The starting design was a helical minibinder of 81 residues, set against an HTH merR-type domain-containing protein from Nostocales.

Target sequence: MENVRYLHRLYTKTELARRYGITTTALKKWYRFAGIIPPKKKGGYFTNDSVEAADYFYIATRYRRLTHSEYLTDVLPAGGLNDYLLKANLMSLEEFIFRYIPEETRKNDVVVRDVLERIRGHEAHQSNGFSVASVA

Starting design: SSNLTPDERLQERIGEIIIRRASRRYGSSPELQRLYEAIFRASLQEDIDEDHPGSSSEARLRRVERNFLKYLRPALRRRAR

Computed backbone of the complex, before any changes:
Amino acid sequence: MENVRYLHRLYTKTELARRYGITTTALKKWYRFAGIIPPKKKGGYFTNDSVEAADYFYIATRYRRLTHSEYLTDVLPAGGLNDYLLKANLMSLEEFIFRYIPEETRKNDVVVRDVLERIRGHEAHQSNGFSVASVA
Amino acid sequence: SSNLTPDERLQERIGEIIIRRASRRYGSSPELQRLYEAIFRASLQEDIDEDHPGSSSEARLRRVERNFLKYLRPALRRRAR
């Protein structure tokens, strides 16, 4: 049995902004729309769940063309991007990626590749689009 | 265990007030509760980002609720269609 870790790299604010090709100022604006919890300490690392949330926000805004406000009010309350797409488009996130993101882009966009790898490699993703351990 | 600062406790109380008011006016289904919670978190963060030093708790509640209704009204209109 292999232990599988879904977080392959730790990201600081600067590194995460670079992943999406945006400024750190722009990334900060994502926090409130995407449900991203930033690190409390300067120079700290985002949690795996926050990196995943940011990846889903990136796909939703860049490829599904949702506005930031629509993500906040329609995606997050639905339980995440996968659950939103199941209700709104009658397809899973994986189906959306294959049907609406061109093959060349799927090969070249590291964020899309990482999201696909997580979906295909792991049953642990919740139906709401987050892999979050609940604290009881 | 809860490690809430006094400011974090105030934030939770503001959220309780705003969400209770919205629930009484627009409804309280589980779907609406998730909507209110998402909008409240964004509305609070927007107020924090604007930085209002020295403002009272009452002024903060009014600003956060204004932000909240700004996001809520369009979302409710889309759901009514």

The binder's second helix lay across the target, reaching from target Pro77 past Thr73 and Leu72 to Arg32. Its third helix rested on target Phe33, Leu72 and Thr73 and offered arginines to Asp74. All structures and effects on binding described here were computed, and none was measured at the bench. Each trial was compared with the parent sequence, the best design up to that point.

Trial 1 changed binder arginine 34 to valine, alanine 42 to serine and arginine 78 to glutamate. Arg34 had lain against target Pro77 and hydrogen-bonded to its backbone, Ala42 had touched target Arg32 and Leu72, and Arg78 had bonded to target Thr73 and Asp74. The variant was a far poorer predicted binder, with no reliable placement. Glutamate may have repelled Asp74, though any of the changes could have contributed.

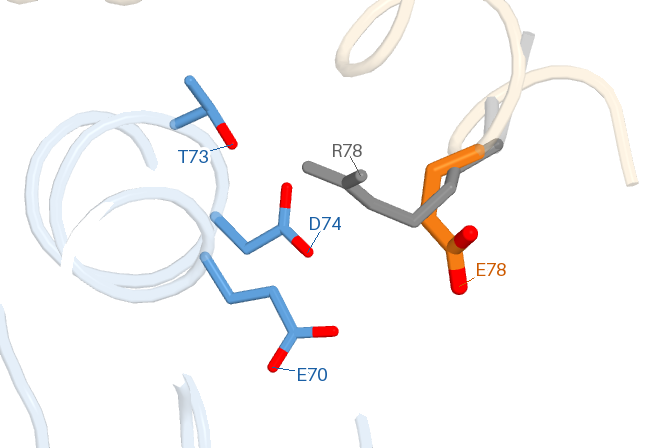
Arginine 78 to glutamate, overlaid on the parent's pose near target Glu70, Thr73 and Asp74, with the old side chain gray, the new one orange and target residues blue. In every panel, a dashed line is a polar contact in that particular model; the description keeps to bonds found in a majority of the models.

Trial 2 changed binder alanine 42 to glycine, removing the methyl group that met target Arg32 and Leu72. It scored far below the parent sequence, and its position on the target became uncertain. Glycine makes a helix more flexible, which this sequence may have been unable to absorb.

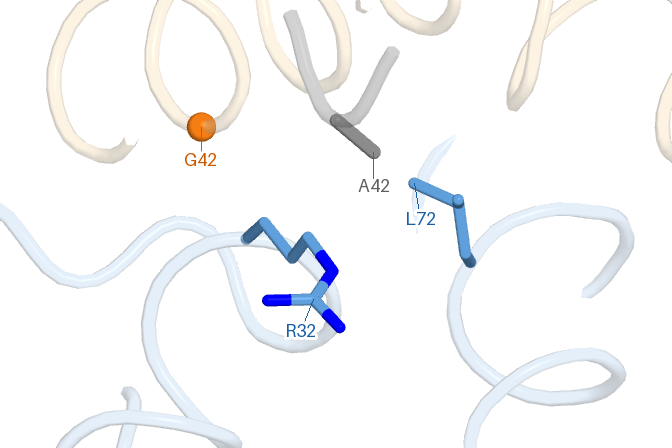
Alanine 42 to glycine beside target Arg32 and Leu72.

In trial 3, binder arginine 79 went to alanine. The arginine had hydrogen-bonded to the backbone of target Thr73 and formed a salt bridge with Asp74. The change was computed to be unfavorable. Ala79 made no lasting contact, probably because a short, uncharged side chain could replace neither interaction.

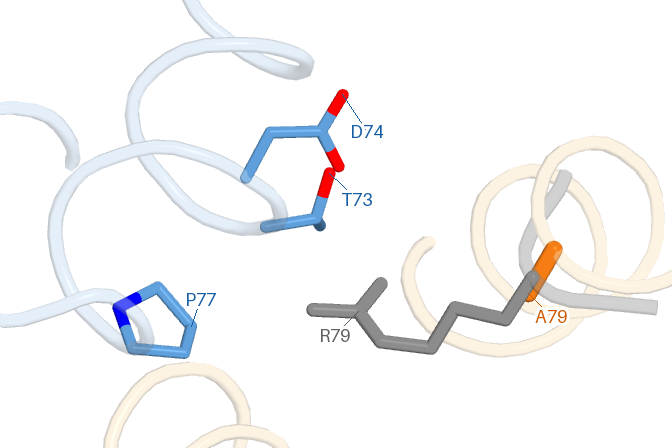
Arginine 79 to alanine near target Thr73, Asp74 and Pro77.

Trial 4 combined binder arginine 34 to glutamate, alanine 42 to tyrosine and arginine 79 to isoleucine. The old residues had contacted target Pro77, Arg32 and Leu72, and Thr73 and Asp74, respectively. A much poorer predicted binder resulted, without a trustworthy pose. Crowding at position 42 and the loss of Arg79's charge were both plausible causes.

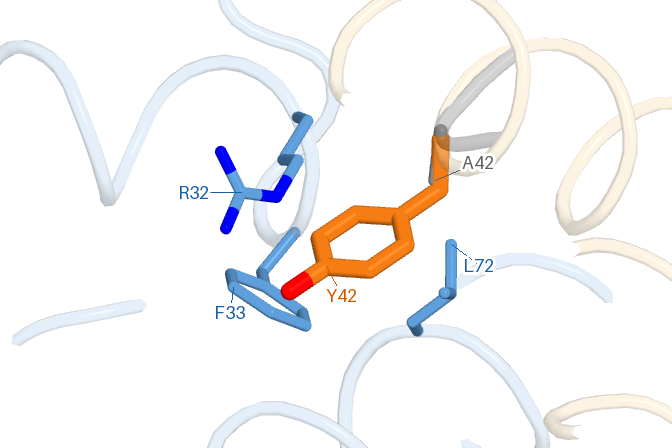
Alanine 42 to tyrosine, overlaid on the parent's pose near target Arg32, Phe33 and Leu72.

Trial 5 changed only binder arginine 34, the partner of target Pro77, to asparagine. It scored about level with the parent sequence, which was retained. Asn34 kept both the packing and the backbone hydrogen bond. A backbone carbonyl can accept a bond from a neutral amide, so positive charge appeared dispensable here.

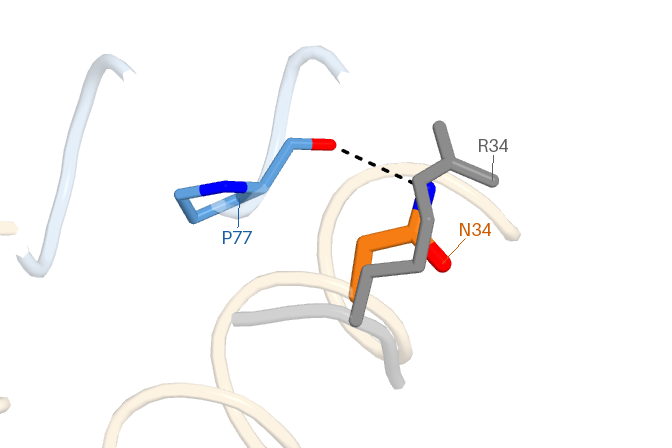
Arginine 34 to asparagine beside target Pro77.

Trial 6 changed binder arginine 34 to leucine, leucine 35 to asparagine and alanine 42 to tyrosine. Arg34 and Leu35 had shared target Pro77, Leu35 had also met Thr73, and Ala42 had faced Arg32 and Leu72. Together the changes were computed to be strongly unfavorable, leaving no dependable arrangement. A lost hydrogen-bond donor, a polar group in a nonpolar contact and a bulky ring could each have mattered.

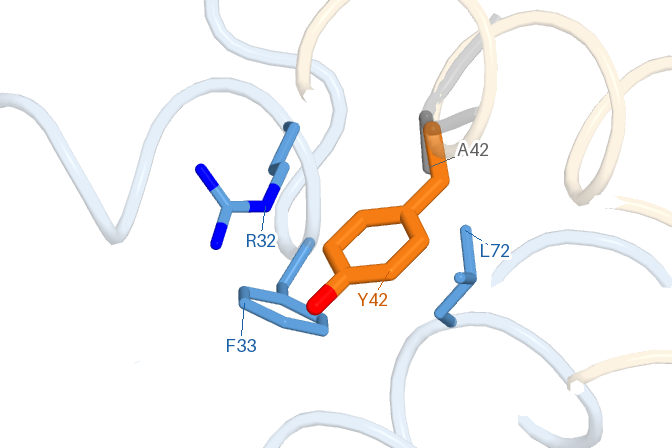
Alanine 42 to tyrosine, superimposed on the parent's pose beside target Arg32, Phe33 and Leu72.

In trial 7, binder arginine 34 went to alanine, glutamine 45 to aspartate and alanine 75 to tyrosine. These had touched target Pro77, Arg32 and Thr73, in that order. The variant scored far below the parent sequence and could not be placed with confidence. Aspartate might have suited Arg32 in charge, but any benefit was perhaps outweighed by shortening residue 34 or forcing a ring against Thr73.

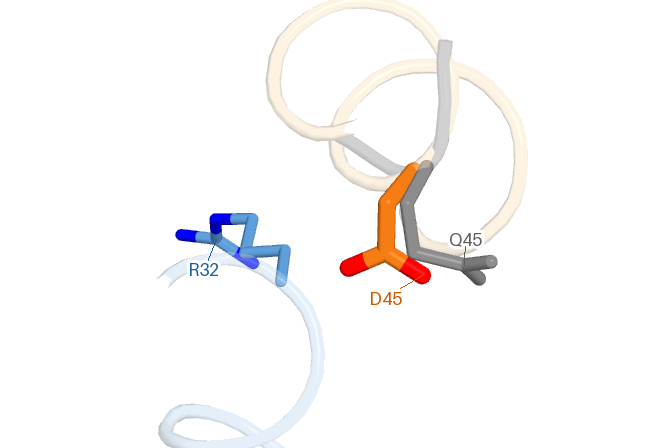
Glutamine 45 to aspartate, overlaid on the parent's pose near target Arg32.

Trial 8 changed binder arginine 78 to glutamine. Arg78 had given a hydrogen bond to target Thr73 and a salt bridge to Asp74. This was a poorer predicted binder. Gln78 only grazed those residues, and binder Ile39 lost its contact with Thr73. An amide had sufficed at position 34, but facing an aspartate, arginine's charge and reach seemed to matter.

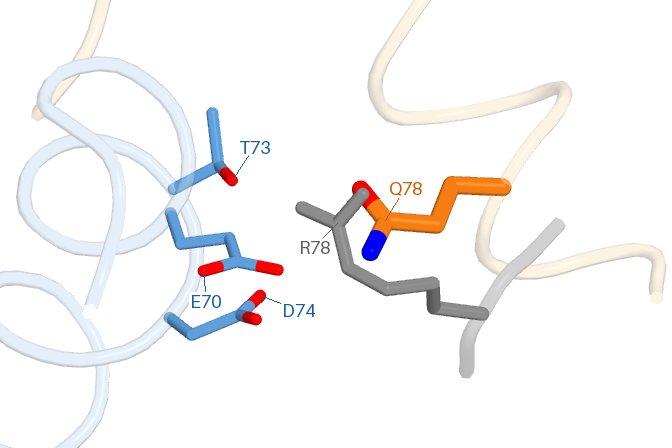
Arginine 78 to glutamine near target Glu70, Thr73 and Asp74.

Trial 9 changed binder leucine 35 to methionine, arginine 78 to phenylalanine and arginine 79 to aspartate. Leu35 had rested on target Thr73 and Pro77, while both arginines had bonded to Thr73 and Asp74. The combination was computed to be very unfavorable, and no clear pose emerged. Removing both positive charges and adding a negative one near Asp74 was a likely cause, although methionine's part was not separated.

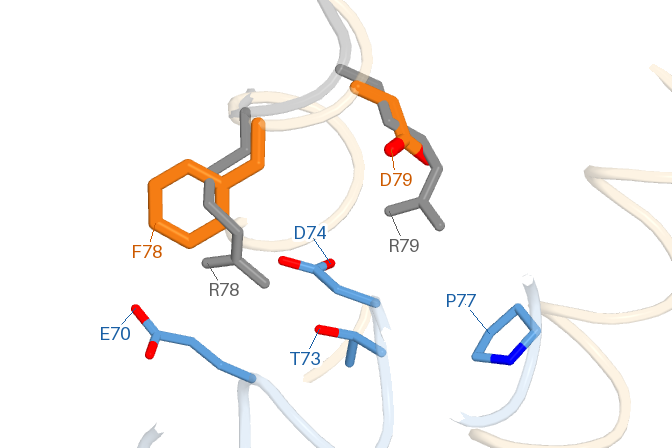
Arginine 78 to phenylalanine and arginine 79 to aspartate, overlaid on the parent's pose near target Glu70, Thr73, Asp74 and Pro77.

Trial 10 brought binder alanine 42 to phenylalanine, alanine 75 to valine and arginine 79 to histidine. Ala42 had met target Arg32 and Leu72, Ala75 had met Thr73, and Arg79 had held Thr73 and Asp74. The design scored well below the parent sequence, with its docking unresolved. Larger side chains may have pushed the helices off the target, and histidine, short and mostly neutral, imitates arginine poorly.

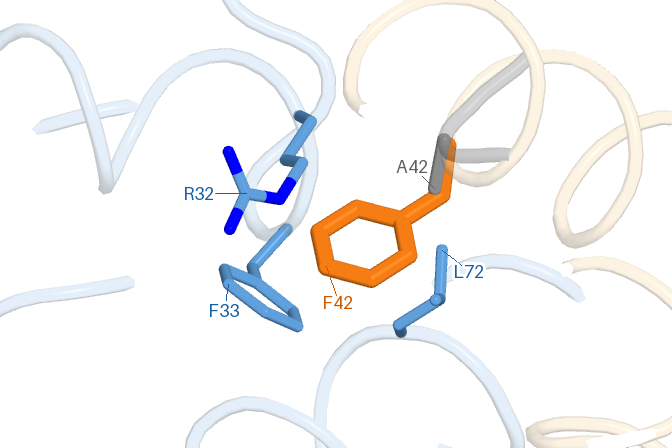
Alanine 42 to phenylalanine, overlaid on the parent's pose near target Arg32, Phe33 and Leu72.

In trial 11, binder leucine 35 went to proline, alanine 42 to threonine and glutamate 46 to glutamine. Leu35 had covered target Thr73 and Pro77, Ala42 had touched Arg32 and Leu72, and Glu46 had lain along Arg32. The outcome was a far poorer predicted binder with no settled position. Proline interrupts helical hydrogen bonding and threonine is a weak helix former, so the second helix may have suffered.

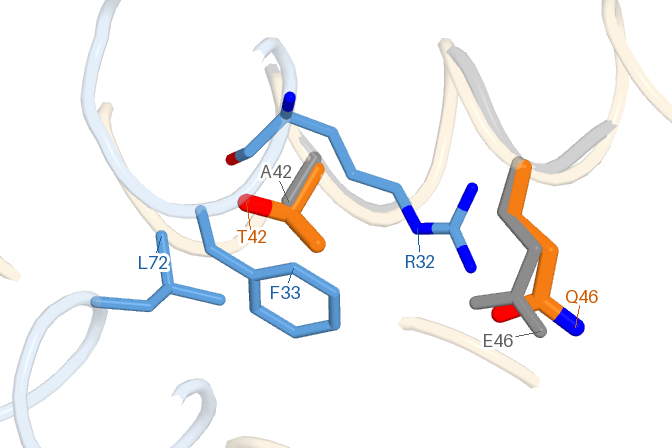
Alanine 42 to threonine and glutamate 46 to glutamine, overlaid on the parent's pose near target Arg32, Phe33 and Leu72.

Trial 12 changed binder alanine 42, next to target Arg32 and Leu72, to tryptophan. This was computed to be highly unfavorable, and the pose was no longer reliable. The space was probably too tight for a large ring, in keeping with the earlier variants carrying tyrosine or phenylalanine there.

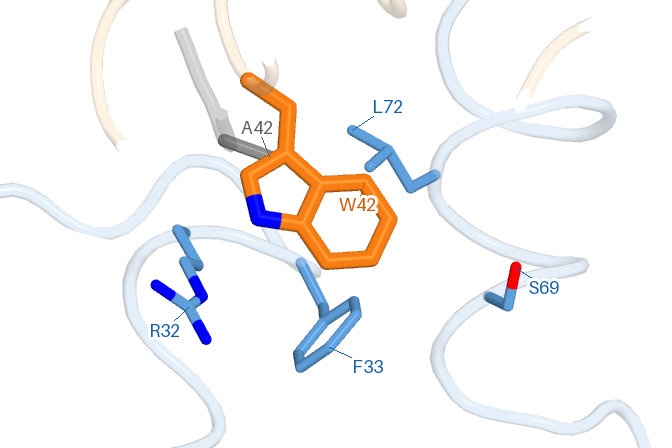
Alanine 42 to tryptophan among target Arg32, Phe33, Ser69 and Leu72.

Trial 13 changed binder tyrosine 71 to leucine. Its ring had packed against target Phe33 and Leu72. The variant scored below the parent sequence. Leu71 merely brushed target Ser69, Leu72 and Thr73, and binder Ala38 came away from Pro77. Being hydrophobic was apparently insufficient without the ring's breadth and reach toward Phe33.

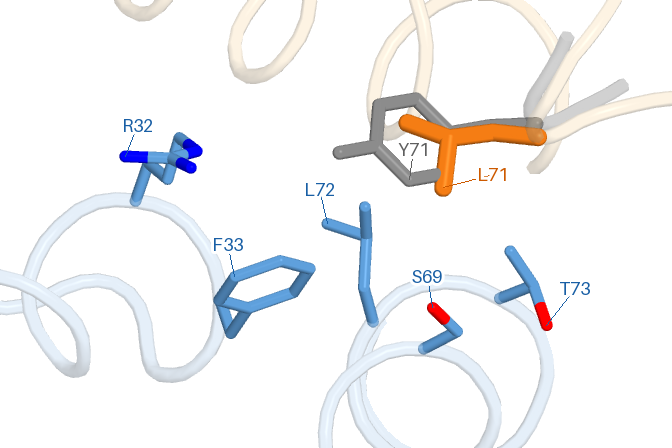
Tyrosine 71 to leucine near target Arg32, Phe33, Ser69, Leu72 and Thr73.

In trial 14, binder alanine 59, a third-helix residue with no regular target contact, went to arginine. The change was computed to be roughly neutral and was not kept. Arg59 also stayed clear of the target, presumably leaving the interface indifferent to its charge.

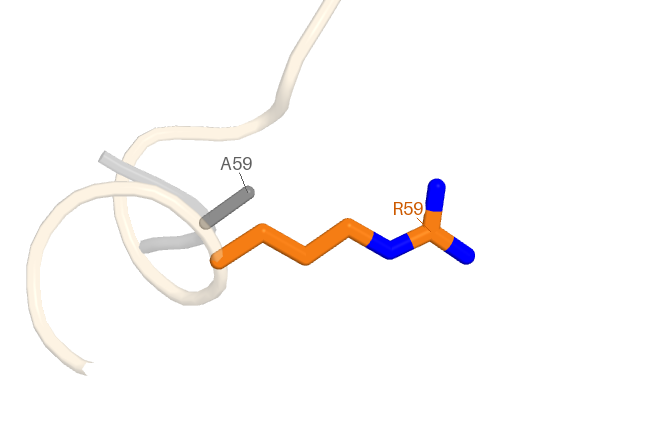
Alanine 59 to arginine, with no target residue close enough to draw.

Trial 15 changed binder leucine 35 to glutamine, arginine 78 to glutamate and arginine 79 to lysine. The leucine had touched target Thr73 and Pro77, and the arginines had engaged Thr73 and Asp74. It was a much poorer predicted binder, lacking a credible pose. Lysine preserved a positive charge, but perhaps could not offset an acid near Asp74 and a more polar residue 35.

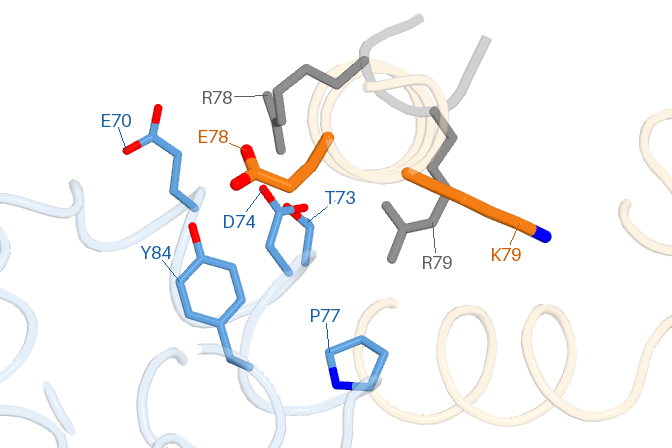
Arginine 78 to glutamate and arginine 79 to lysine, overlaid on the parent's pose near target Glu70, Thr73, Asp74, Pro77 and Tyr84.

Trial 16 changed binder leucine 32 to phenylalanine, at a second-helix position that made no consistent contact with the target. The variant was a better predicted binder and became the parent sequence. Binder Phe32 did not engage the target either, so contacts did not explain the gain. Firmer packing within the binder was one possibility.

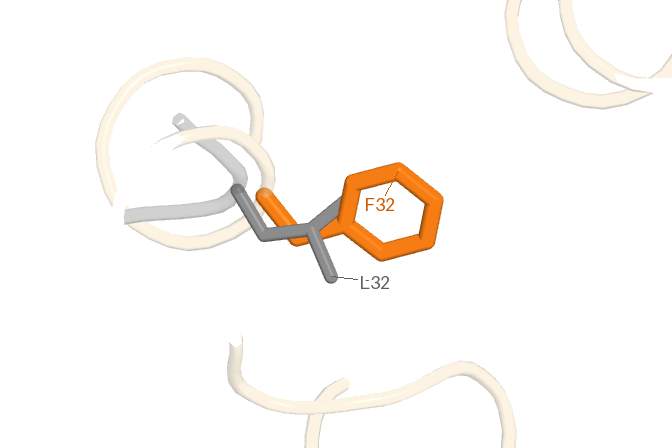
Binder leucine 32 to phenylalanine, with no target residue close enough to draw.

Trial 17 changed binder alanine 42 to glycine, now in the presence of Phe32. The alanine still touched target Arg32 and Leu72. The design scored far below the new parent sequence and had no secure placement. Phe32 alone was evidently unable to compensate for the missing methyl group or the added flexibility.

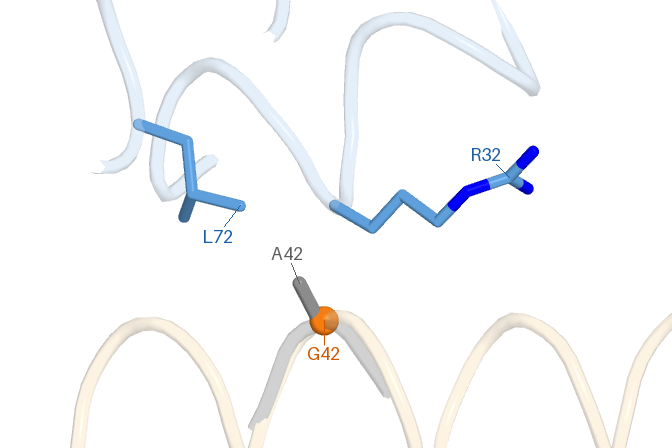
Alanine 42 to glycine, overlaid on the parent's pose near target Arg32 and Leu72.

Trial 18 combined binder glutamate 37 to arginine, alanine 42 to glycine and serine 43 to alanine. Of the old residues, only Ala42 had steadily touched the target, at Arg32 and Leu72. This was a far better predicted binder, and all three changes entered the parent sequence. Gly42 made only faint contact with those residues, while Arg37 and Ala43 had no steady target partners. Elsewhere, binder Ala38 gained target Leu76, Gln45 gained target Tyr31, and the salt bridge with target Arg32 passed from binder Asp49 to Glu46.

Since glycine alone had been so costly, one or both companion changes presumably made the difference. Ala43, a better helix former than serine, may have steadied the helix while glycine let it settle differently against the target. Their separate contributions remained unknown.

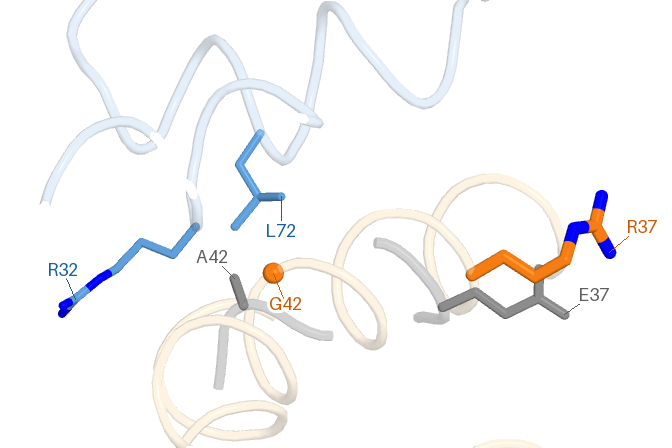
Alanine 42 to glycine and glutamate 37 to arginine, with target Arg32 and Leu72.

Trial 19 changed binder arginine 34 to leucine, alanine 38 to methionine and glutamate 46 to glutamine. Arg34 had bonded to target Pro77, Ala38 had nestled against Leu76 and Pro77, and Glu46 had paired with Arg32. The set was computed to be strongly unfavorable, with no convincing pose. It removed a hydrogen-bond donor and a bridging charge and may have overfilled a close contact, so no single cause could be assigned.

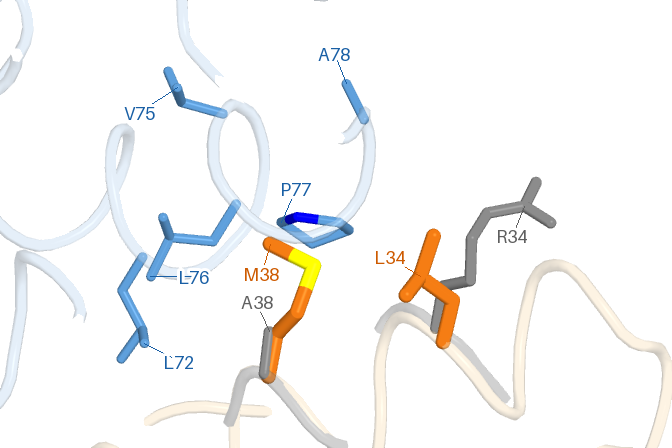
Alanine 38 to methionine and arginine 34 to leucine, overlaid on the parent's pose near target Leu72, Val75, Leu76, Pro77 and Ala78.

The best design overall came from trial 18 and carried Phe32, Arg37, Gly42 and Ala43. It was a far better predicted binder than the start, with a confidently modelled interface.

Final design: SSNLTPDERLQERIGEIIIRRASRRYGSSPEFQRLYRAIFRGALQEDIDEDHPGSSSEARLRRVERNFLKYLRPALRRRAR

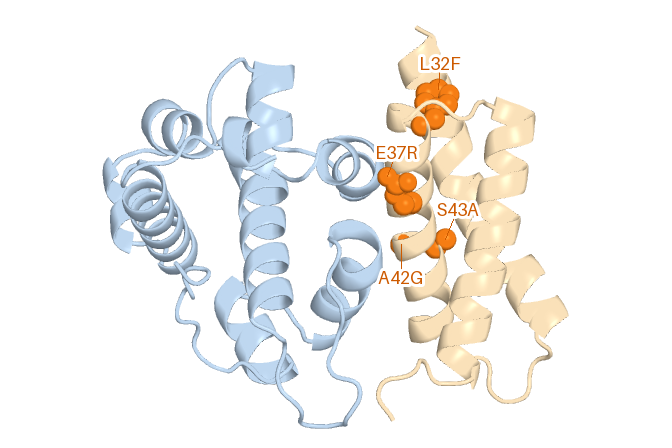
The final complex, with the target pale blue, the binder pale orange and the side chains that differ from the start as orange spheres.

Taken together, the predictions favored long, positive side chains at binder positions 78 and 79 for target Thr73 and Asp74, and an aromatic ring at 71 for target Phe33 and Leu72. At 34 they favored a hydrogen-bond donor for the backbone of target Pro77, with arginine and asparagine serving about equally. Binder Leu35, Ile39 and Ala75 supplied nonpolar packing on target Thr73, and Ala38 on Leu76 and Pro77, although none was changed in isolation. Around target Arg32, the final model used an acid at binder position 46 and Gln45, which also reached target Tyr31 and Pro38. Binder Asp49 met target Lys28, and binder Glu8 formed a salt bridge with target Lys40.

Position 42 was best kept very small: alanine, or glycine when accompanied by Arg37 and Ala43. The predictions argued against bulk there, against glycine without that support, against trading Tyr71 for leucine, and against neutral or acidic residues facing target Asp74. They also favored attention to the binder positions just outside the interface, since both gains involved residues with no steady hold on the target.